Mutating a Nanobody Against a Bacterial DUF433 Domain-Containing Protein

The target was a bacterial DUF433 domain-containing protein, with the sequence: MTIKWVKSDPLVMNGEPFVYGTRLTVRRLLELRASGYDVQRLMGEMPELRVVGIARAYEFAKENREHYADFFEASGELKGPGLTPAEAALV

The starting binder was a nanobody (VHH), with the sequence: QVQLQESGGGLVQSGGSLRLSCAASRNISSLNSMGWYRQAPGNQRELVASIISSGRTYYVDSVKGRFTISRDIAENTVYLQMNSLNPEDTAVYYCKGTRFGGYGTNSYWGKGTQVTVSS

Backbone model:
């Protein structure tokens, strides 16, 4: 079993899913991504983030579209810059 | 386990209205999100509207201003009020609910209800 990077707890942040080991919710990461933050900027400004944690947060959003619907394009892709191929290879 | 059952579909003339209901077998306040999806023949299922536990709602652009999602906690029911219907709204409409738990997610789907809008 791999380490799970997204956690939810009804007693923590009103049950909003968040990245393990951080205070960053999946929704907050999606807000930043939609505003133009790429993975390099996220990790540079929030050193507790890892590429795998960001990737798993984005995958969690894709699996739970109705919860994060504002962050999707009509095409079904998440708004804003995703992982580059080099970044995806590290996950 | 949560079981979801849709009702309220049917045939309606263009410009008309319908209200879909999604009755849940368990308390819907325990669900982190609920949504309505639709699927027309030959197309993929698409999200139409959602409501999350905070009360935040979402609508796909093609239904904004015409459709309203709401929930009644006491009746364990989520509604989709559909006004100003046009033939492009014809589809099977599905209710979906989601509960987050620890590191996992549980999703529940209804069986669907047909909406047909005639010109």
């Amino acid at each position: 079993m791999t380490i799970k990077w997204v956690k939810s707890d009804p007693l923590v942040m009103n049950g909003e899913p968040f990245v393990y080991g951080t205070r960053l919710t999946v929704r907050r990461l999606l807000e930043l991504r939609a505003s133009g933050y790429d993975v390099q900027r996220l990790m540079g400004e929030m050193p507790e983030l890892r590429v795998v944690g960001i990737a798993r947060a984005y995958e969690f959003a894709k699996e739970n579209r109705e919860h994060y619907a504002d962050f999707f394009e009509a095409s079904g892709e998440l708004k804003g810059p995703g992982l580059t191929p080099a970044e995806a290879a590290l996950v | 386990q949560v079981q979801l059952q849709e009702s309220g579909g049917g045939l309606v003339q263009s410009g008309g209205s319908l209200r879909l209901s999604c009755a849940a077998s368990r308390n819907i306040s325990s669900l982190n999100s609920m949504g309505w999806y639709r699927q027309a023949p030959g197309n993929q299922r698409e999200l139409v509207a959602s409501i999350i536990s905070s009360g935040r709602t979402y609508y796909v652009d093609s239904v904004k201003g015409r459709f309203t999602i709401s929930r009644d906690i006491a009746e364990n029911t989520v509604y989709l009020q559909m006004n100003s219907l046009n033939p492009e709204d014809t589809a099977v409409y599905y209710c979906k609910g989601t509960r987050f738990g620890g590191y996992g997610t549980n999703s529940y789907w209804g069986k669907g209800t047909q909406v047909t809008v005639s010109s």

The site combined helical target residues F60, E63, R65, E66 and H67 with target loop residues including K4, V6, K7, S8, P10, P17, N64 and A69. Residues were numbered sequentially along each chain, without an antibody numbering scheme. All structures and changes in binding were computed, not measured. Each mutant was made from the best design so far, the incumbent, and compared with it. Every mutation was in the binder.

1. T57L replaced a CDR2 threonine that only grazed target D70. After this mutation, the binder was predicted to hold the target about as tightly as the incumbent did. The leucine found no steady partner, although binder K96 gained a hydrogen bond to the backbone of target E63. Position 57 probably lay too far out to matter much, and the starting design remained the incumbent.

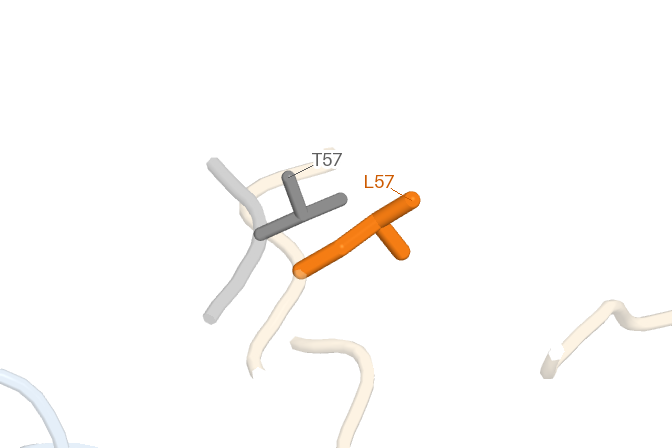
Close-up of T57L, with the old side chain gray and the new one orange; target residues, blue in these close-ups, are too distant to appear here. The close-ups each come from a single predicted structure, whose polar contacts are dashed; the description keeps to bonds found in a majority of the models.

2. T105V exchanged a hydroxyl for a methyl group at a CDR3 position lightly touching target F60 and N64. Once it was introduced, the nanobody became a far weaker binder in the prediction. No reliable bound arrangement emerged, and the mutation was set aside. The threonine's faint contacts did not explain so large an effect.

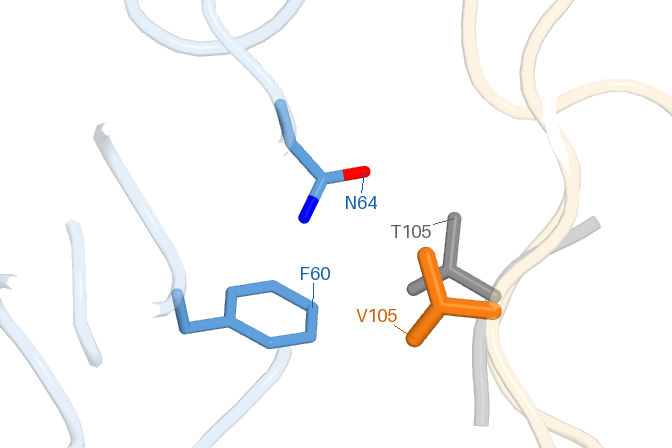
T105V laid onto the incumbent's pose, with target F60 and N64.

3. G102S added a side chain to a CDR3 glycine whose backbone hydrogen-bonded to that of target S8. Binding was computed for this mutation, which neither helped nor hurt. The serine still bonded to the S8 backbone, while binder Y103 lost its packing against target K4. There was apparently room for a small side chain but no advantage in one, so glycine stayed.

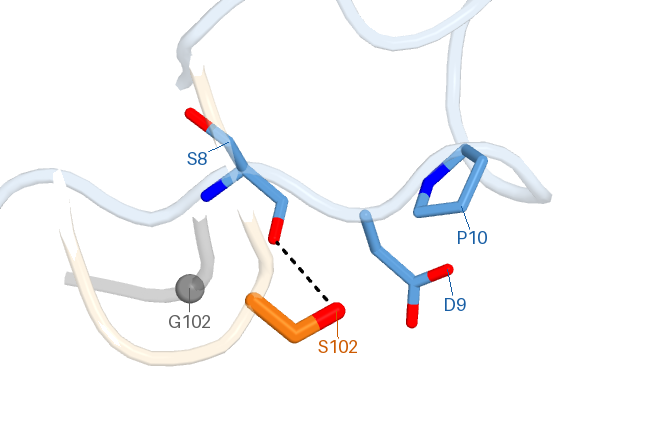
G102S beside target S8, D9 and P10.

4. I52A shortened a CDR2 isoleucine that rested against target H67. After this mutation, the binder was expected to hold on far more loosely than the incumbent, and it could not be placed on the target with confidence. Alanine was probably too short to cover the histidine ring. The isoleucine was kept.

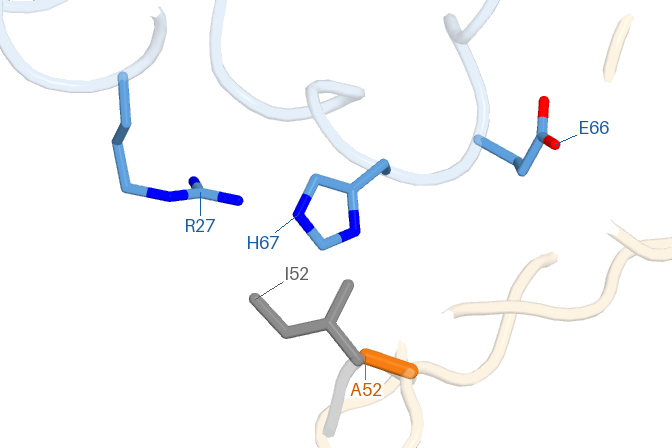
I52A with target R27, E66 and H67.

5. N32G removed a CDR1 side chain that brushed target G15 and H67. With it, the nanobody became a weaker binder in the model, and the incumbent stood. The glycine kept only a faint contact with H67. Little contact had been lost, so the cost may instead have come from making the loop more flexible.

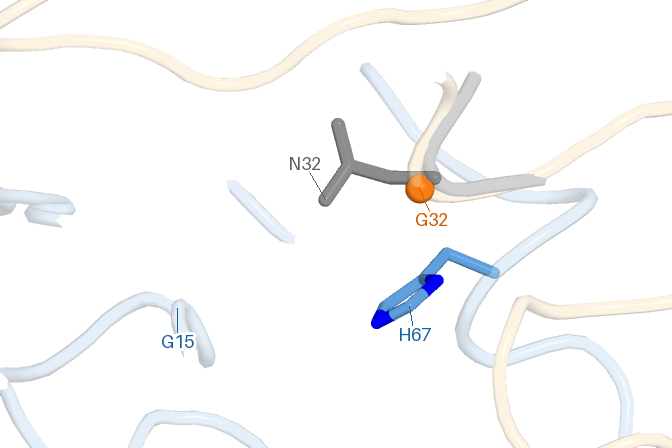
N32G near target G15 and H67.

6. I52S put a small polar residue in place of the CDR2 isoleucine lying against target H67. Binding was evaluated, and the mutation was predicted to hurt it badly. No dependable complex was obtained, and the mutant was discarded. Taken with I52A, this suggested that the position needed nonpolar bulk, for which a hydroxyl was no substitute.

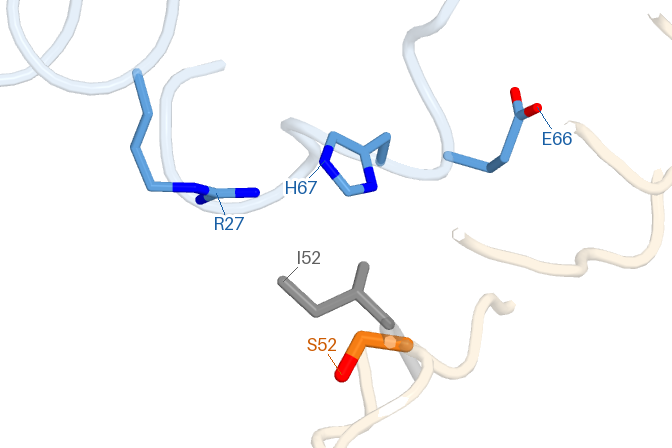
I52S with target R27, E66 and H67.

7. F100Q+G102S altered two CDR3 residues: the phenylalanine nestled among target P17, F60, N64 and H67, and the glycine bonded to the backbone of target S8. After these mutations, the predicted hold was far looser than the incumbent's. The mutant had no well-defined position on the target and was dropped. Since G102S alone had been neutral, the likelier cause was F100Q, which put a flexible polar amide among largely nonpolar rings.

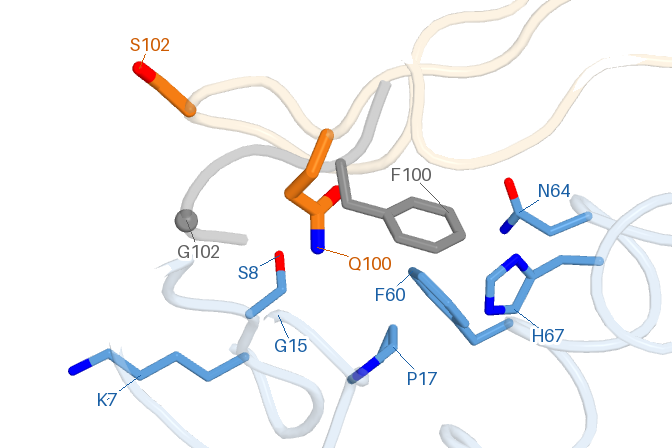
F100Q+G102S laid onto the incumbent's pose, with target residues including S8, P17, F60, N64 and H67.

8. F100L offered an aliphatic side chain to the same pocket, where the phenylalanine met target P17, F60, N64 and H67. Once it was introduced, the nanobody became a much weaker predicted binder, with no trustworthy docked structure. Hydrophobicity alone seemed insufficient, perhaps because the smaller, branched leucine could not reproduce the broad face of a ring. F100 was retained.

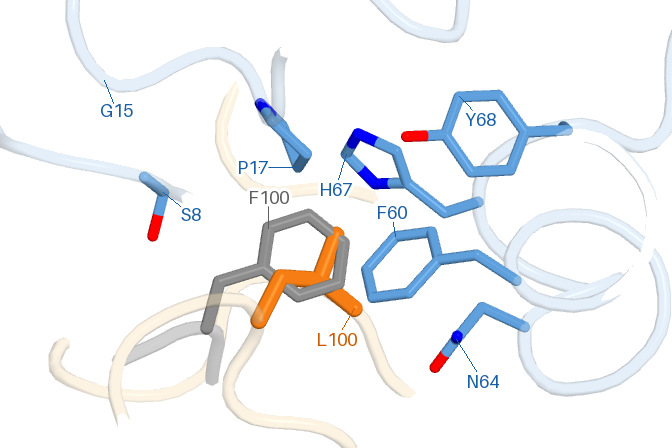
F100L among target residues including P17, F60, N64 and H67.

9. Y58G+F100T removed the CDR2 tyrosine ring lying on target A69 and the CDR3 ring in the target's P17, F60, N64 and H67 pocket. Binding was modelled for the pair, which hurt it severely. The placement of the binder became uncertain, and neither mutation was kept. The earlier mutants suggested that losing F100 could suffice, but the share due to Y58G could not be separated.

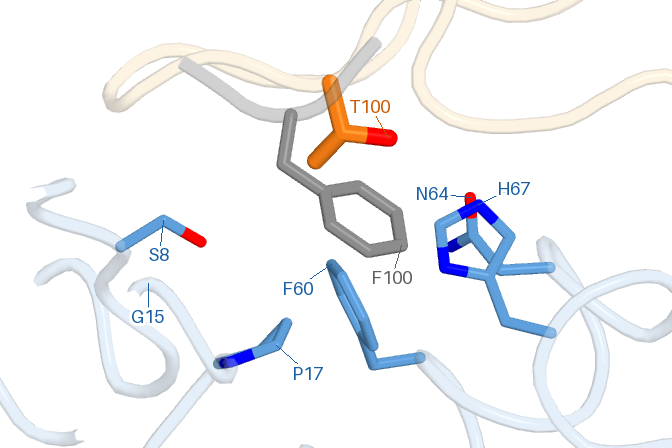
The F100T mutation of this pair, with target residues including P17, F60, N64 and H67.

10. S33M lengthened a CDR1 serine that sat against target H67. After this mutation, the binder was predicted to grip far more loosely than the incumbent, and no credible binding geometry was found. A position already in contact through so short a side chain may have had no room for methionine. The serine stayed.

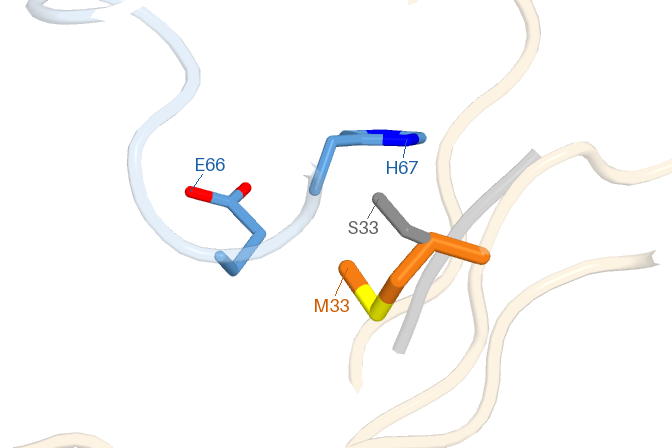
S33M facing target E66 and H67.

11. Y58F+Y103L changed the CDR2 tyrosine on target A69 and the CDR3 tyrosine spread across target K4, V6 and K7. With both in place, the nanobody became a weaker binder by computation, and the pair was rejected. Binder F58 packed against target A69 and D70, and the backbone of binder G101 gained a hydrogen bond to target S8, but binder L103 merely grazed K4. An aromatic ring can lie along the hydrocarbon stems of lysines, so its loss was a plausible cause, though neither mutation was tested alone.

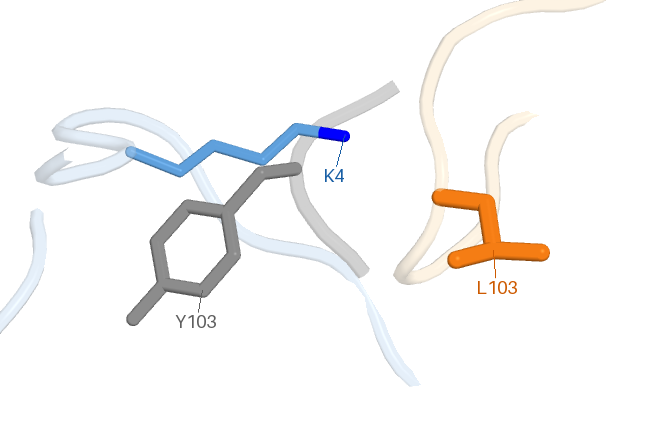
The Y103L mutation beside target K4, with the incumbent laid onto the mutant's pose.

12. T98S+T105V changed two CDR3 threonines, the first hydrogen-bonded to target E66 and the second just touching target F60 and N64. Binding was evaluated for the pair, which hurt it in the prediction, and the incumbent stood. Binder S98 kept the bond to E66, V105 packed against F60, and the G101 backbone again bonded to target S8. These contacts did not account for the decline, which was milder than with T105V alone.

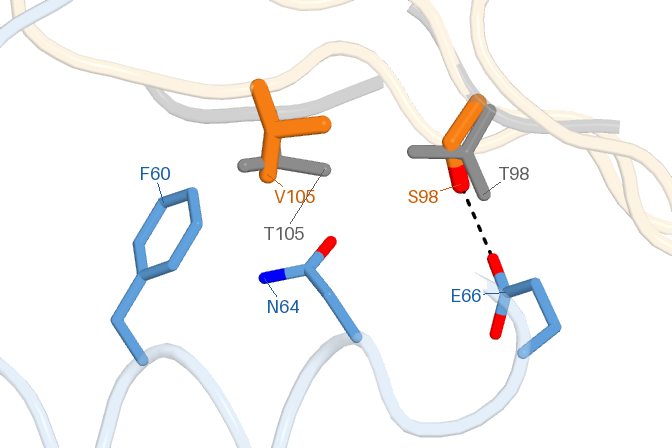
T98S+T105V with target F60, N64 and E66.

13. T98K+T105V placed a lysine at the position bonded to target E66 and a valine at the one skimming target F60 and N64. After these mutations, the binder was predicted to hold on more tightly, and the mutant became the incumbent. Binder K98 formed a salt bridge with E66 and hydrogen bonds to N64 and the backbone of target E63, while V105 packed against F60. Binder S33 gained hydrogen bonds to target E66 and H67, and binder I52 now also touched E66. In the framework, Y37 lost its bond to E66, and L47 left target R65 and E66. Because valine at 105 had fared poorly beside both threonine and serine at 98, the lysine appeared decisive, probably because its long, positive side chain suited this acidic patch. Whether the valine helped it remained unknown.

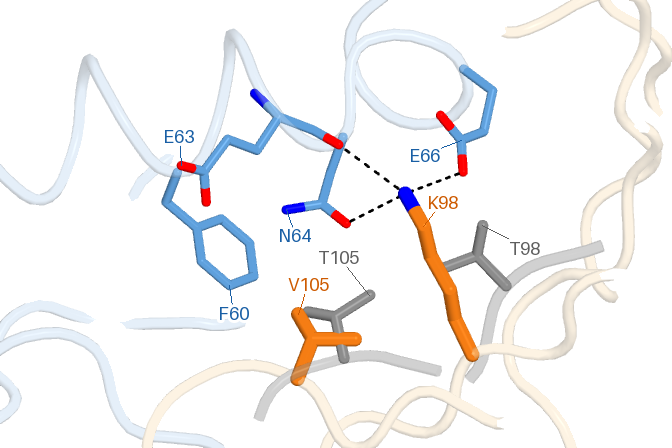
T98K+T105V with target F60, E63, N64 and E66.

14. S33D+I52G changed the CDR1 serine now hydrogen-bonded to target E66 and H67, and the CDR2 isoleucine packed against both. Once they were introduced, the nanobody became a far weaker binder in the model, lacking any convincing bound position, and both were discarded. Aspartate would have brought a negative charge close to E66, while glycine removed bulk that had seemed necessary before. Either could have been responsible.

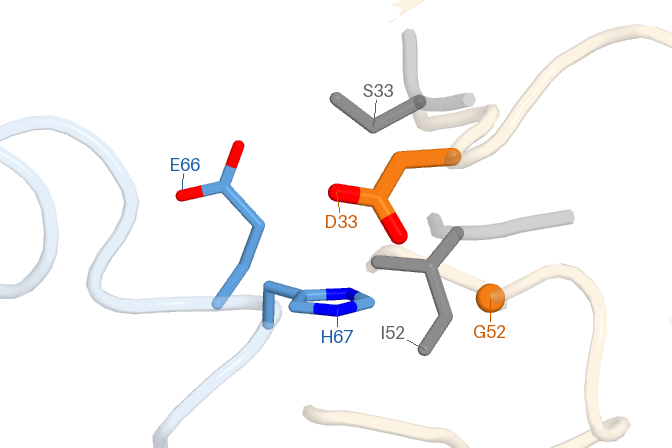
S33D+I52G facing target E66 and H67.

15. F100Y added a hydroxyl to the CDR3 ring, which in this incumbent lay against target P17, F60 and H67. Binding was computed for the mutation, which hurt it greatly, so phenylalanine stayed. The tyrosine kept that packing and hydrogen-bonded to H67, and the binder's G101 backbone bonded to target S8. However, binder S33 lost both its hydrogen bond and its packing with H67. The hydroxyl may have disturbed the fit around the histidine, costing more than its own bond returned.

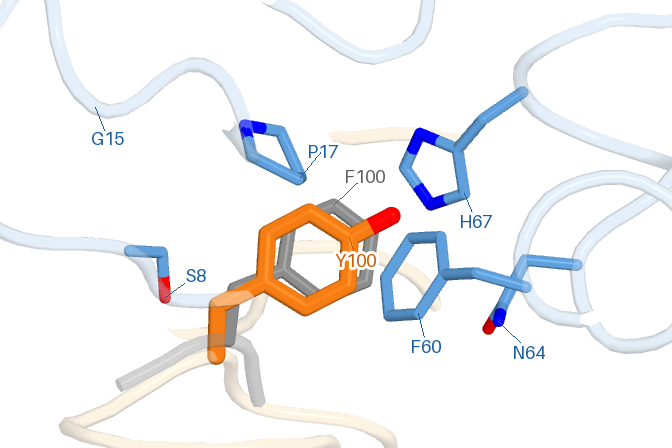
F100Y among target residues including P17, F60, N64 and H67.

16. G104S gave a side chain to a CDR3 glycine that shared a backbone hydrogen bond with target V6. After this mutation, the binder was expected to hold on more loosely than the incumbent, which was retained. The serine made no lasting contact, and binder S33 lost its bond to target E66, although binder Y103 gained packing against V6. Glycine probably allowed a backbone shape or a close approach that serine did not.

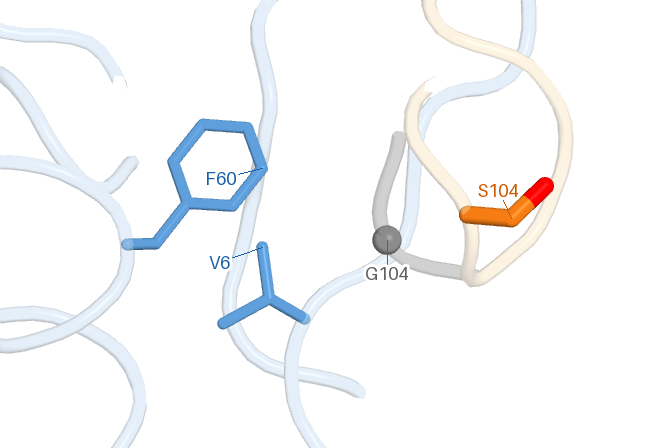
G104S near target V6 and F60.

17. G101Y put an aromatic ring on a CDR3 glycine that had only slight contact with target S8. Once it was introduced, the nanobody became a tighter predicted binder and took over as incumbent. The tyrosine packed against target P10 and binder F100 regained contact with target N64, though binder S33 lost its bond to target E66. Aromatic rings stack well on proline, so the gain probably came from covering a previously unused surface.

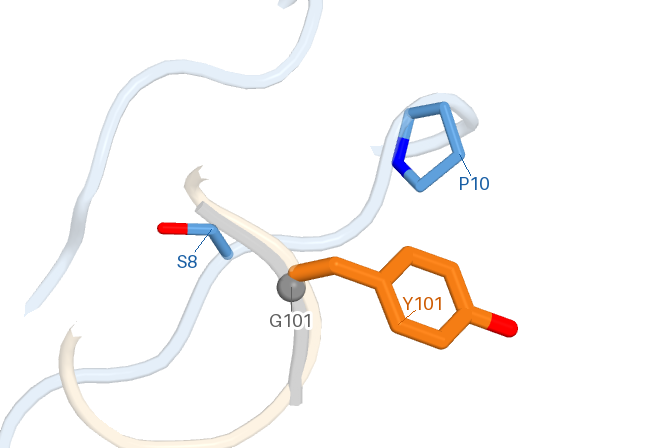
G101Y beside target S8 and P10.

The best design overall carried T98K+G101Y+T105V. It was predicted to bind far better than the starting nanobody, with a confidently modelled interface, and its sequence was: QVQLQESGGGLVQSGGSLRLSCAASRNISSLNSMGWYRQAPGNQRELVASIISSGRTYYVDSVKGRFTISRDIAENTVYLQMNSLNPEDTAVYYCKGKRFYGYGVNSYWGKGTQVTVSS

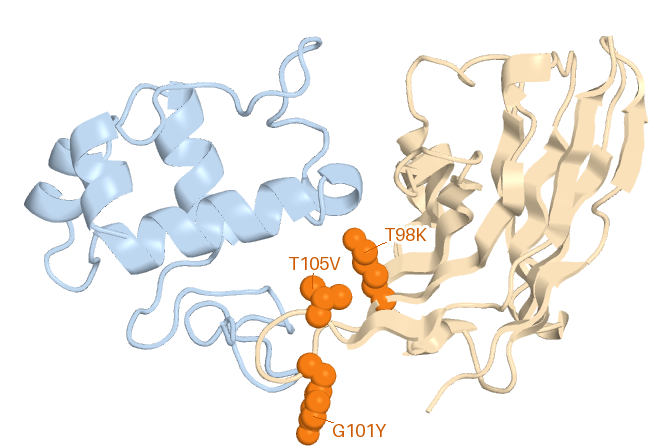
The final complex, with the target pale blue, the binder pale orange, and side chains that differ from the start as orange spheres.

The predictions favored an interface carried largely by CDR3. Binder position 100 called for phenylalanine against target P17, F60, N64 and H67; even leucine and tyrosine fared badly. Position 98 favored a long, positive lysine reaching target E63, N64 and E66, and valine at 105, against target F60, was part of an improvement only alongside it. Along the target's N-terminal loop, the predictions favored tyrosine at binder 101 over P10 and, less certainly, tyrosine at 103 over K4, K7 and Y20. Glycines at binder 102 and 104 bonded to the backbones of target S8 and V6, with serine tolerated only at 102.

Around target E66 and H67, the predictions favored a small, uncharged serine at binder 33 and a bulky, nonpolar isoleucine at 52. CDR2 completed the final model, with S50 against target E66, R56 in a salt bridge with target D70, and Y58 against target R65, E66 and A69, though none of these was mutated alone. The changes to avoid, on the computed evidence, were replacing F100, shrinking I52, enlarging S33, trimming N32 to glycine, adding a side chain at 104 and, more tentatively, bringing negative charge near target E66.